Scientist: The target is acyl carrier protein from Achromobacter: MVNVDTVVQIIRSQDLIPDFSTFDPSATFTDNGIDSLDQMTIHLGIEEHFHIKFTEDELGQAQSATQITALLNARGL

The starting nanobody, numbered sequentially along its chain, is: QVQLQESGGGLVQAGGSLTLSCAVSGLTFSIKANGWFRQAPGKEREFVAAIRLENGRTYYTDSVKGRFTISRDNAKNTVFLQMNSLKPEDTAVYYCAALVEVYKDYGGREKLFQYWGQGTQVTVSS

In silico complex, binder last:
């Protein structure tokens, strides 16, 4: 069972967000001020950490840390 | 071990269209994503678009959304950038790039991509 804090720490480790104190895991990456290239970097980092490849449908739903956590748990991780 | 060669640049009037191509060769099976970047004189290289090979998902910088389309022809190992509704501010050298390795602690958006072409000039006249 993956919790959202695990996903948040992976994103934090990528050093994409200058002021992580304002990061809201339930808000979309776009609403957190994270641009498109950085969103690709987040998706790739999560996939690498868990050794998975999200489908395009899953990536369309992977727009917040909370949503990514739900997708990982749906896969039985 | 990946080589990239851009083509299709040129001079075009504002409002016009242009298609850039990028021939990709070498160890192409290892590529996880392709991208396009651009650099205007005196400016930093900036991200334009990327496409992931595993799932086809695309990513665009805000200023080109709705105008530019990245695509890839897997049979030809060719990456395309379709540029529509061109503006003078799109004038730049456009670089094709390939991502092979995902670093856990990388610091720099250009460092996400390891292989680069030589660039092709796009000039948009008013």
């Amino acid at each position: 069972m993956v919790n959202v804090d695990t996903v948040v720490q992976i994103i934090r480790s990528q050093d994409l967000i200058p002021d992580f104190s304002t990061f809201d895991p339930s808000a979309t990456f776009t609403d957190n001020g994270i641009d498109s290239l950085d969103q690709m970097t987040i998706h790739l980092g999560i996939e690498e950490h868990f050794h998975i490849k999200f489908t395009e449908d899953e990536l369309g739903q992977a727009q917040s840390a909370t949503q990514i956590t739900a997708l990982l748990n749906a896969r039985g991780l | 071990q990946v080589q990239l060669q851009e083509s299709g640049g040129g001079l075009v009037q504002a409002g016009g269209s242009l298609t850039l191509s990028c021939a990709v060769s070498g160890l192409t099976f290892s590529i996880k994503a392709n991208g396009w970047f651009r650099q205007a004189p005196g400016k930093e290289r900036e991200f334009v678009a990327a496409i992931r090979l595993e799932n086809g998902r695309t990513y665009y910088t805000d200023s080109v959304k709705g105008r530019f389309t990245i695509s890839r022809d897997n049979a030809k190992n060719t990456v395309f950038l379709q540029m529509n509704s061109l503006k003078p501010e799109d004038t730049a050298v456009y670089y094709c790039a390939a991502l092979v390795e995902v670093y856990k602690d990388y610091g720099g958006r250009e460092k996400l991509f390891q292989y680069w072409g030589q660039g092709t000039q796009v000039t948009v006249s008013s």

All structures and binding effects here come from computation rather than measurement.

Scientist: The first mutation is D to P at position 105 of the binder. It would impair recognition of the target: true?

Colleague: Not true; predicted recognition stays steady. D105, in the CDR3 loop, only grazes the target's S13, and proline makes no lasting contact, so there seems little to lose. The starting sequence remains the working design.

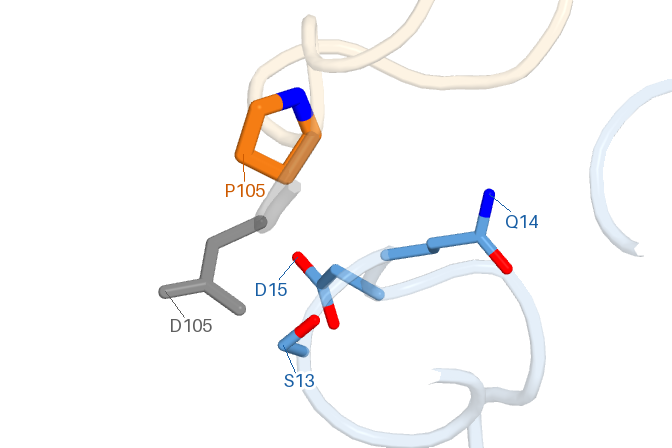
D to P at position 105 near target S13, Q14 and D15, with the old side chain gray, the new one orange and target residues blue. Here and below, any dashes link polar atoms that lie close in one sampled model; the text counts only contacts that most of the models share.

Scientist: Does R to L at position 57 give the target a stronger partner than the working design?

Colleague: No, an equivalent one in the predictions. This CDR2 arginine rests against the target's L59. Leucine keeps that contact and adds the target's E56 as the binder moves a little. The positive charge appears dispensable, but the mutation isn't kept.

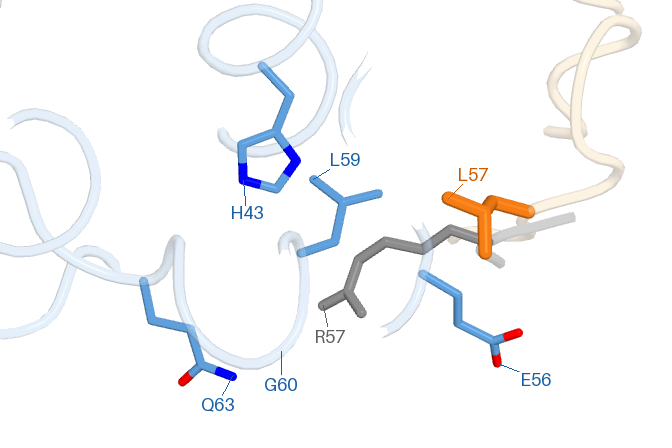
R to L at position 57, with target E56 and L59.

Scientist: Is the variant with F to R at position 113 an improvement or a regression?

Colleague: A large predicted regression. F113, in CDR3, lies against the target's M40, and with arginine no reliable binding arrangement emerges. A charged group is probably a poor neighbor for that nonpolar methionine.

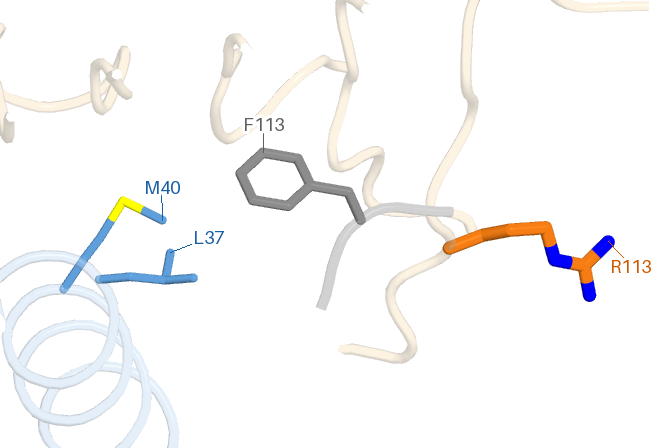
F to R at position 113, laid onto the earlier pose beside target L37 and M40.

Scientist: Does the variant with F to G at position 113 bind more tightly than the working design?

Colleague: No; predicted binding is far weaker, again without a trustworthy placement. Glycine brings no charge, so the common factor is the missing ring, which may cover the target's M40, support the binder's loop, or both. F113 stays.

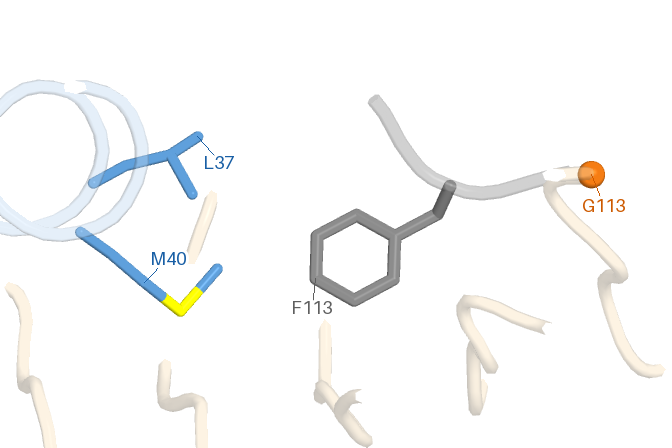
F to G at position 113, laid onto the earlier pose beside target L37 and M40.

Scientist: Does Y to W at position 59 make the binder stick better?

Colleague: No, it makes predicted binding worse. Y59, in CDR2, touches the target's S36 and M40 and hydrogen-bonds to its H43. Tryptophan instead meets target T41 and L44 in a displaced complex. The binder gains salt bridges from E46 to target K53 and from K65 to target E48, plus a backbone hydrogen bond from Y103 to target S36, but these apparently don't compensate.

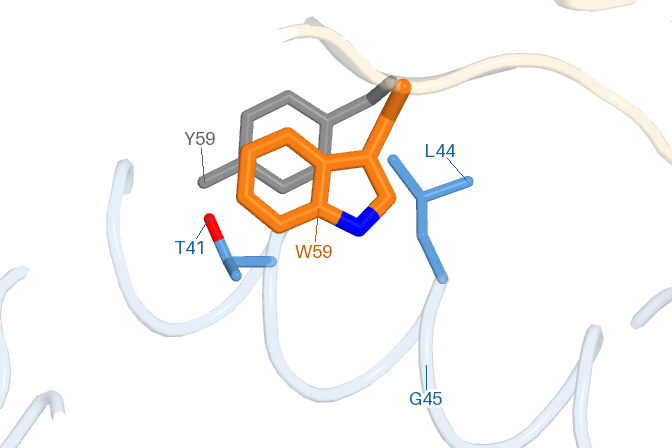
Y to W at position 59, with target T41, L44 and G45.

Scientist: Y to Q at position 59 would impair recognition. True?

Colleague: Not true; recognition is predicted to hold steady. The binder moves and gains much the same contacts elsewhere as with tryptophan. Glutamine also meets target T41 and L44, but adds hydrogen bonds to T41's side chain and backbone, which may offset losing the bond to target H43. The working design keeps tyrosine.

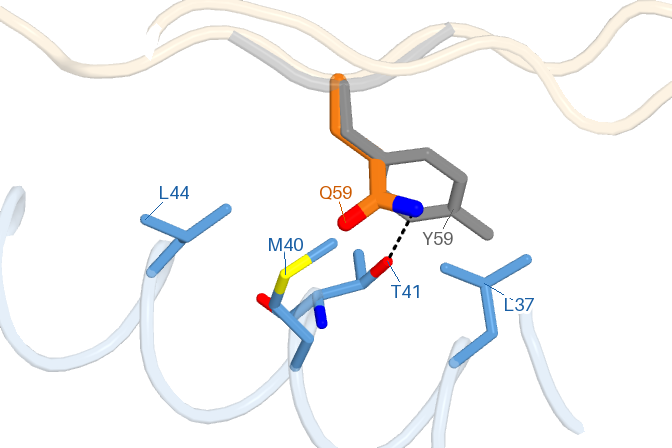
Y to Q at position 59, with target M40, T41 and L44.

Scientist: Do G to T at position 107 and E to T at position 110 together give the target a stronger partner?

Colleague: Yes, a stronger one in the predictions. Neither CDR3 position had a lasting target contact, and T107 still has none. T110 hydrogen-bonds to the backbone of target Q14 and sits against target T41. As the binder resettles, its K104 bonds to the backbone of target S13 and its Y59 leans on target H43. Removing a negative charge near an acidic target may help, though the credit can't be split between the mutations. Both enter the working design.

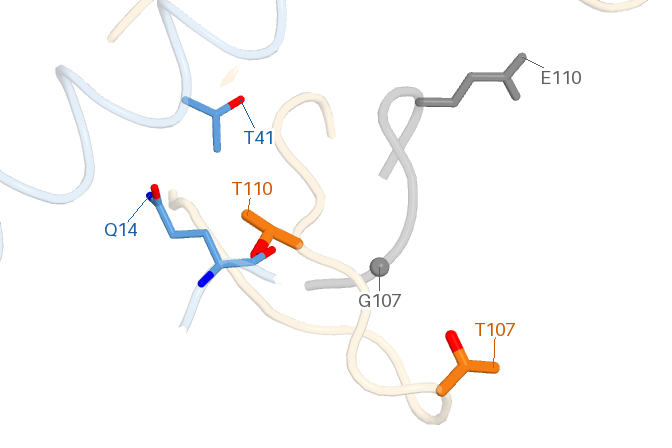
G to T at position 107 and E to T at position 110, with target Q14 and T41.

Scientist: In terms of binding, is V to I at position 102 an improvement or a regression?

Colleague: A predicted improvement. This CDR3 valine touches the target's L44, and isoleucine, one carbon larger, reaches the target's E48 too, plausibly filling spare room along that helix. The binder's R109 also gains contacts with target D15 and L16, including a hydrogen bond to D15's backbone, while its L112 leaves target L37. I102 is carried forward.

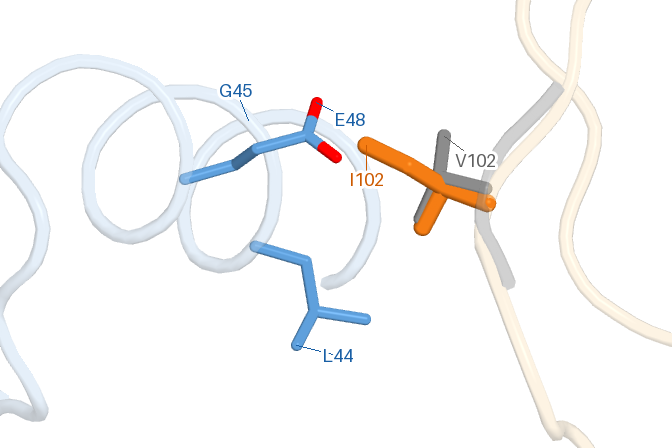
V to I at position 102, with target L44, G45 and E48.

Scientist: Does the variant with T to D at position 110 bind more tightly?

Colleague: No; it is predicted to bind far more weakly. T110 touches target Q14 and T41 and shares a backbone-to-backbone hydrogen bond with Q14. Aspartate holds none of this. The binder slips, losing links from its E54, N55 and K104 to target K53, F54 and S13, respectively. Like the original glutamate, aspartate finds no partner, suggesting that negative charge doesn't suit this spot.

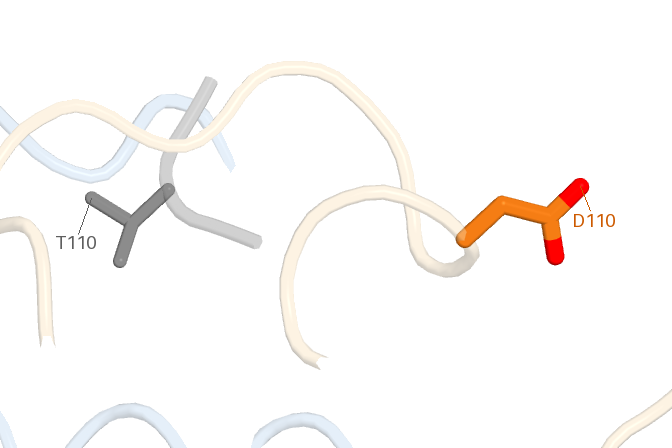
T to D at position 110, with no target residue near enough to draw.

Scientist: Does Y to N at position 59 make the binder stick better?

Colleague: No, it makes predicted binding much worse. Tyrosine's contacts with target M40 and H43 give way to target T41 and L44, with a hydrogen bond to T41, and the binder docks differently. Glutamine was tolerated with similar partners, but in an earlier working design, so asparagine's shorter reach is only one possible explanation.

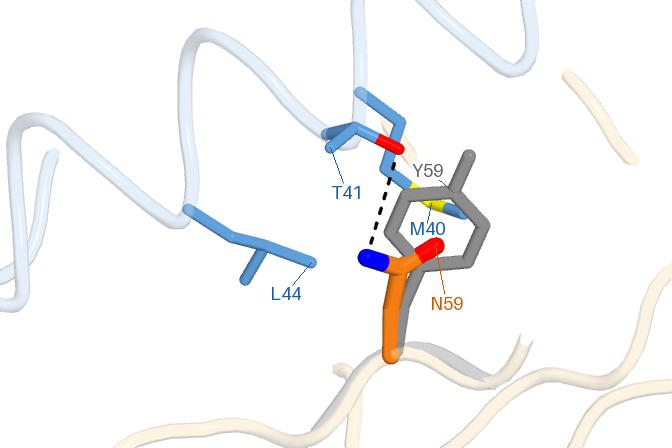
Y to N at position 59, with target M40, T41 and L44.

Scientist: K to S at position 104 with R to I at position 109 would impair recognition. True?

Colleague: True, predicted recognition is severely impaired. In CDR3, K104 bonds to the backbone of target S13, while R109 forms a salt bridge with target D38 and engages target D15 and L16. In the new binding arrangement, serine merely brushes target T30, S36 and Q39, and isoleucine brushes target M40. Two positive charges and their bonds go at once, so neither mutation can be singled out.

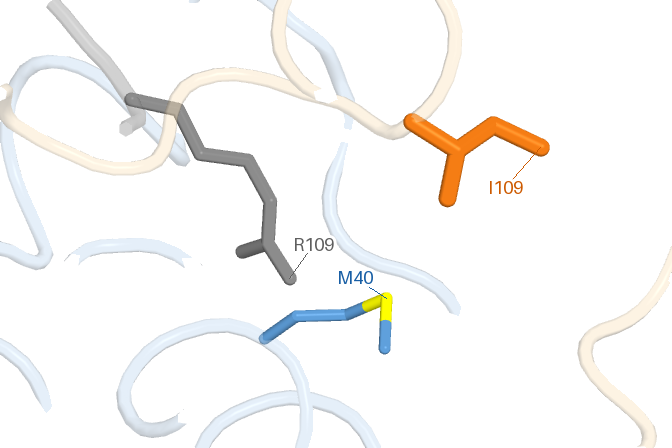
R to I at position 109, with target M40.

Scientist: Does T to Y at position 107 give the target a stronger partner?

Colleague: No, a weaker one is predicted. Threonine only skims target D15, and tyrosine finds no stable contact. Nearby, the binder's R109 loses its salt bridge to target D38, its bond to D15's backbone and its contact with L16. Binder Y59 gains target S36, but the bulky ring seems to act mainly by unsettling CDR3.

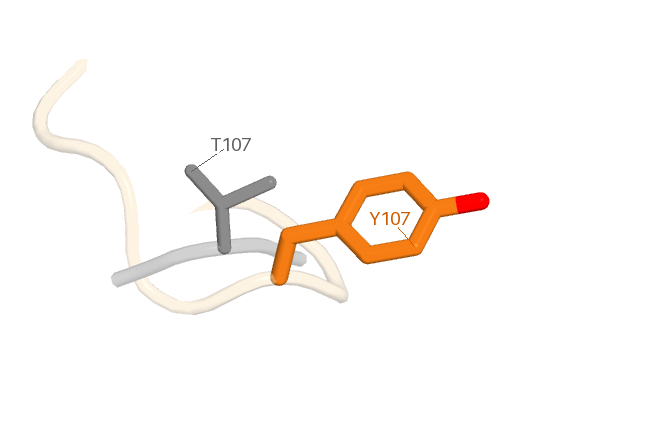
T to Y at position 107, with no target residue within drawing range.

Scientist: Is E to A at position 54 with R to V at position 109 an improvement or a regression?

Colleague: A large regression in the predictions. The binder's E54, in CDR2, pairs with target K53, and its R109 with target D38. Alanine and valine can't form salt bridges, neither keeps a target contact, and the binder sits differently. Both losses could contribute.

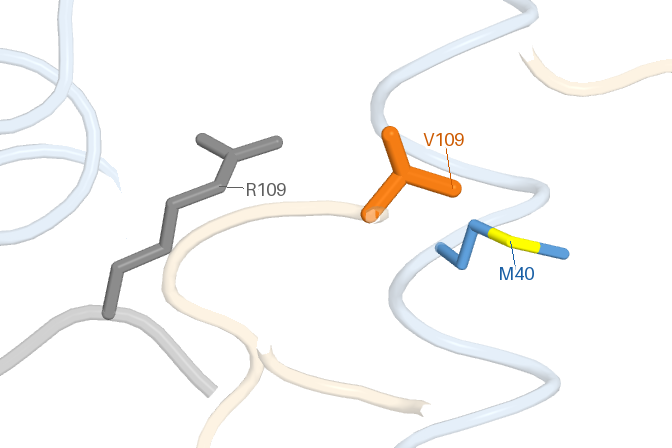
R to V at position 109, with target M40.

Scientist: With A to Y at position 50 and R to Y at position 52, does the variant bind more tightly?

Colleague: No; predicted binding is far weaker, and no dependable complex emerges. Both CDR2 residues touch target M40, and R52 also lies along target L44 and forms a salt bridge with target E47. Two large rings could crowd that helix, and the charge pair is forfeited, but their separate effects are unknown.

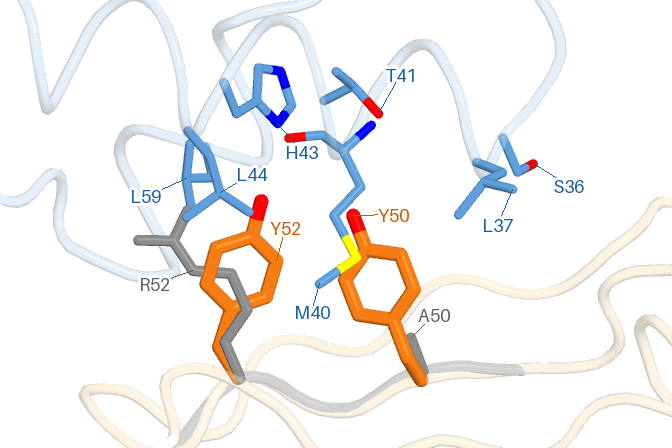
A to Y at position 50 and R to Y at position 52, laid onto the earlier pose with target M40, H43 and L44.

Scientist: Does L to Y at position 112 make the binder stick better?

Colleague: No, it makes predicted binding much worse. This CDR3 leucine nestles against target M40, T41 and L44. Tyrosine keeps T41, turns toward target L16 and L37, and hydrogen-bonds to target D38. Other contacts appear, including a salt bridge from binder K32 to target E48, but binder I102 loses E48 and R109 loses target D15. The new bonds apparently can't replace leucine's nonpolar fit.

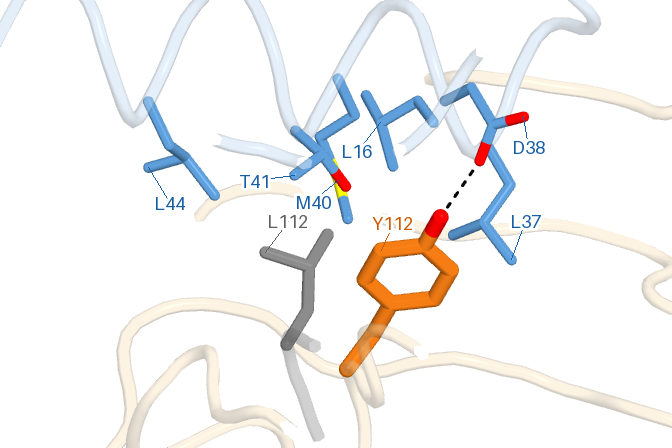
L to Y at position 112, with target L16, L37, D38, M40, T41 and L44.

Scientist: E to S at position 101 with K to R at position 104 would impair recognition. True?

Colleague: True, and heavily, according to the predictions. Position 101, in CDR3, has no lasting target contact either way. Arginine at 104 loses lysine's bond to target S13, only grazing S13 and Q14. Binder R109 swaps its salt bridge from target D38 to D15 and leaves L16, and binder T110 loses its backbone bond to Q14, though F113 regains target M40. Either mutation might be disturbing the loop.

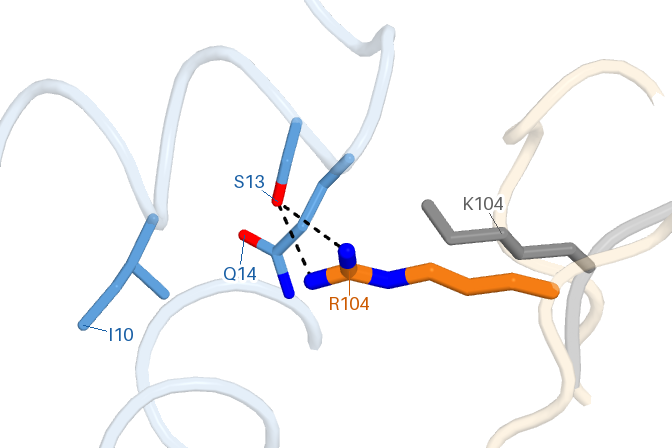
K to R at position 104, with target I10, S13 and Q14.

Scientist: Does R to D at position 109 give the target a stronger partner?

Colleague: No, a far weaker one is expected. Arginine's contacts with target D15, L16 and D38 vanish, leaving aspartate just brushing target M40 in a different docking arrangement. A short, negative side chain can't span those residues, and target D15 and D38 would probably repel it.

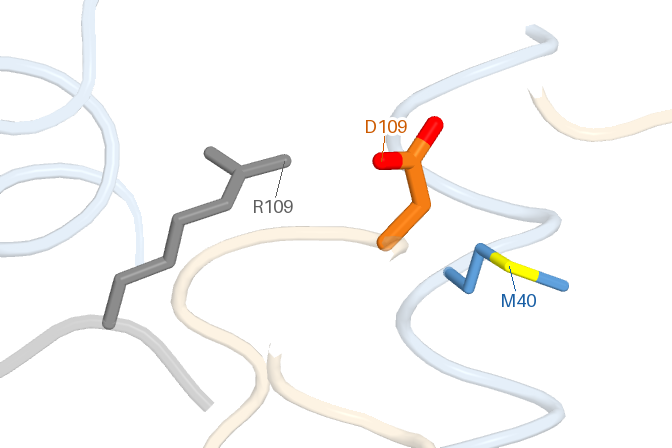
R to D at position 109, with target M40.

Scientist: Is Y to F at position 59 an improvement or a regression?

Colleague: A predicted regression. Phenylalanine keeps the contact with target M40 but loses both the hydrogen bond and the packing with target H43. Only the hydroxyl is removed, so that group appears to matter when the binder sits this way.

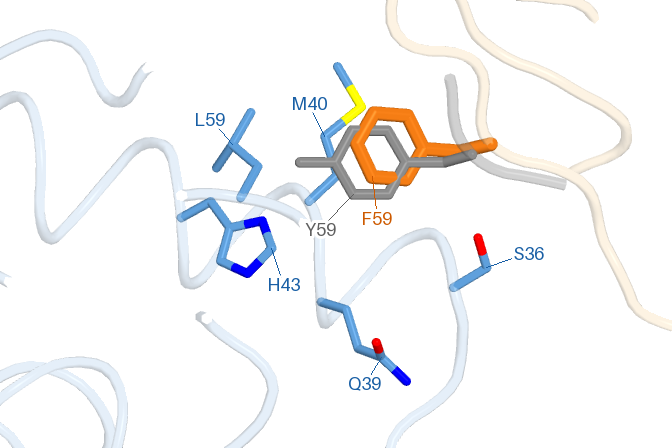
Y to F at position 59, with target M40 and H43.

Scientist: Does the variant with R to S at position 109 bind more tightly?

Colleague: No; predicted binding is much weaker. Serine touches target M40 instead of D15, L16 and D38. The binder moves, and although its L112 regains target L37, its I102 loses target E48 and its T110 loses target T41 and the backbone bond to Q14. Even a neutral replacement is costly, suggesting that arginine's reach and charge anchor the loop.

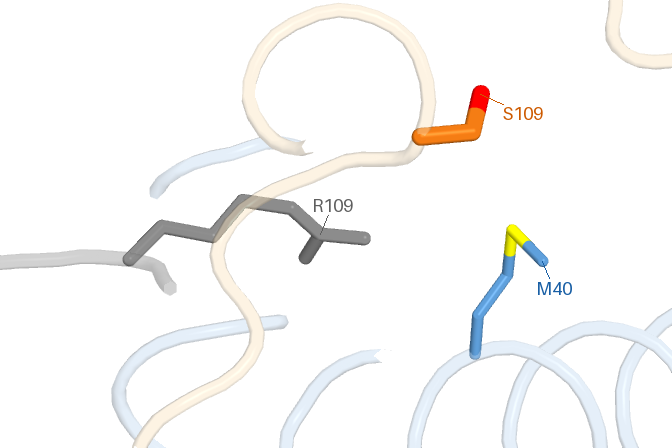
R to S at position 109, with target M40.

Scientist: Which design is best overall?

Colleague: The one with V to I at position 102, G to T at position 107 and E to T at position 110. It is predicted to bind far better than the start, with a confidently modelled interface: QVQLQESGGGLVQAGGSLTLSCAVSGLTFSIKANGWFRQAPGKEREFVAAIRLENGRTYYTDSVKGRFTISRDNAKNTVFLQMNSLKPEDTAVYYCAALVEIYKDYTGRTKLFQYWGQGTQVTVSS

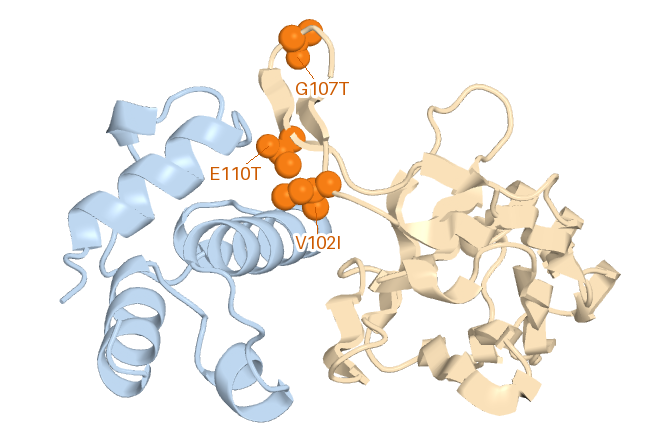
The final complex, with the target pale blue, the binder pale orange and the side chains that differ from the start as orange spheres.

Scientist: What does this target want from a binder?

Colleague: The predictions favor nonpolar cover for the target helix bearing L37, M40 and L44. The binder supplies framework F37 and F47 against L37, a small A50 and a leucine at 112 against M40, and isoleucine at 102 against L44. Phenylalanine at 113 is favored too, perhaps as loop support.

Around that patch, they favor well-placed polar groups: arginine at 109 for target D38 and D15's backbone, tyrosine at 59 for target H43, and neutral threonine at 110 for target Q14 and T41. Binder R52, E54 and K104 engage target E47, K53 and S13, respectively, and look worth keeping, although each was changed only alongside another residue.

The predictions disfavor negative charge at 109 or 110, shortening R109, removing F113's ring, and tyrosine at 107 or 112. Extra contacts are no guarantee of better predicted binding, especially when they cost CDR3 its hold on the target's S13 to L16 stretch and D38.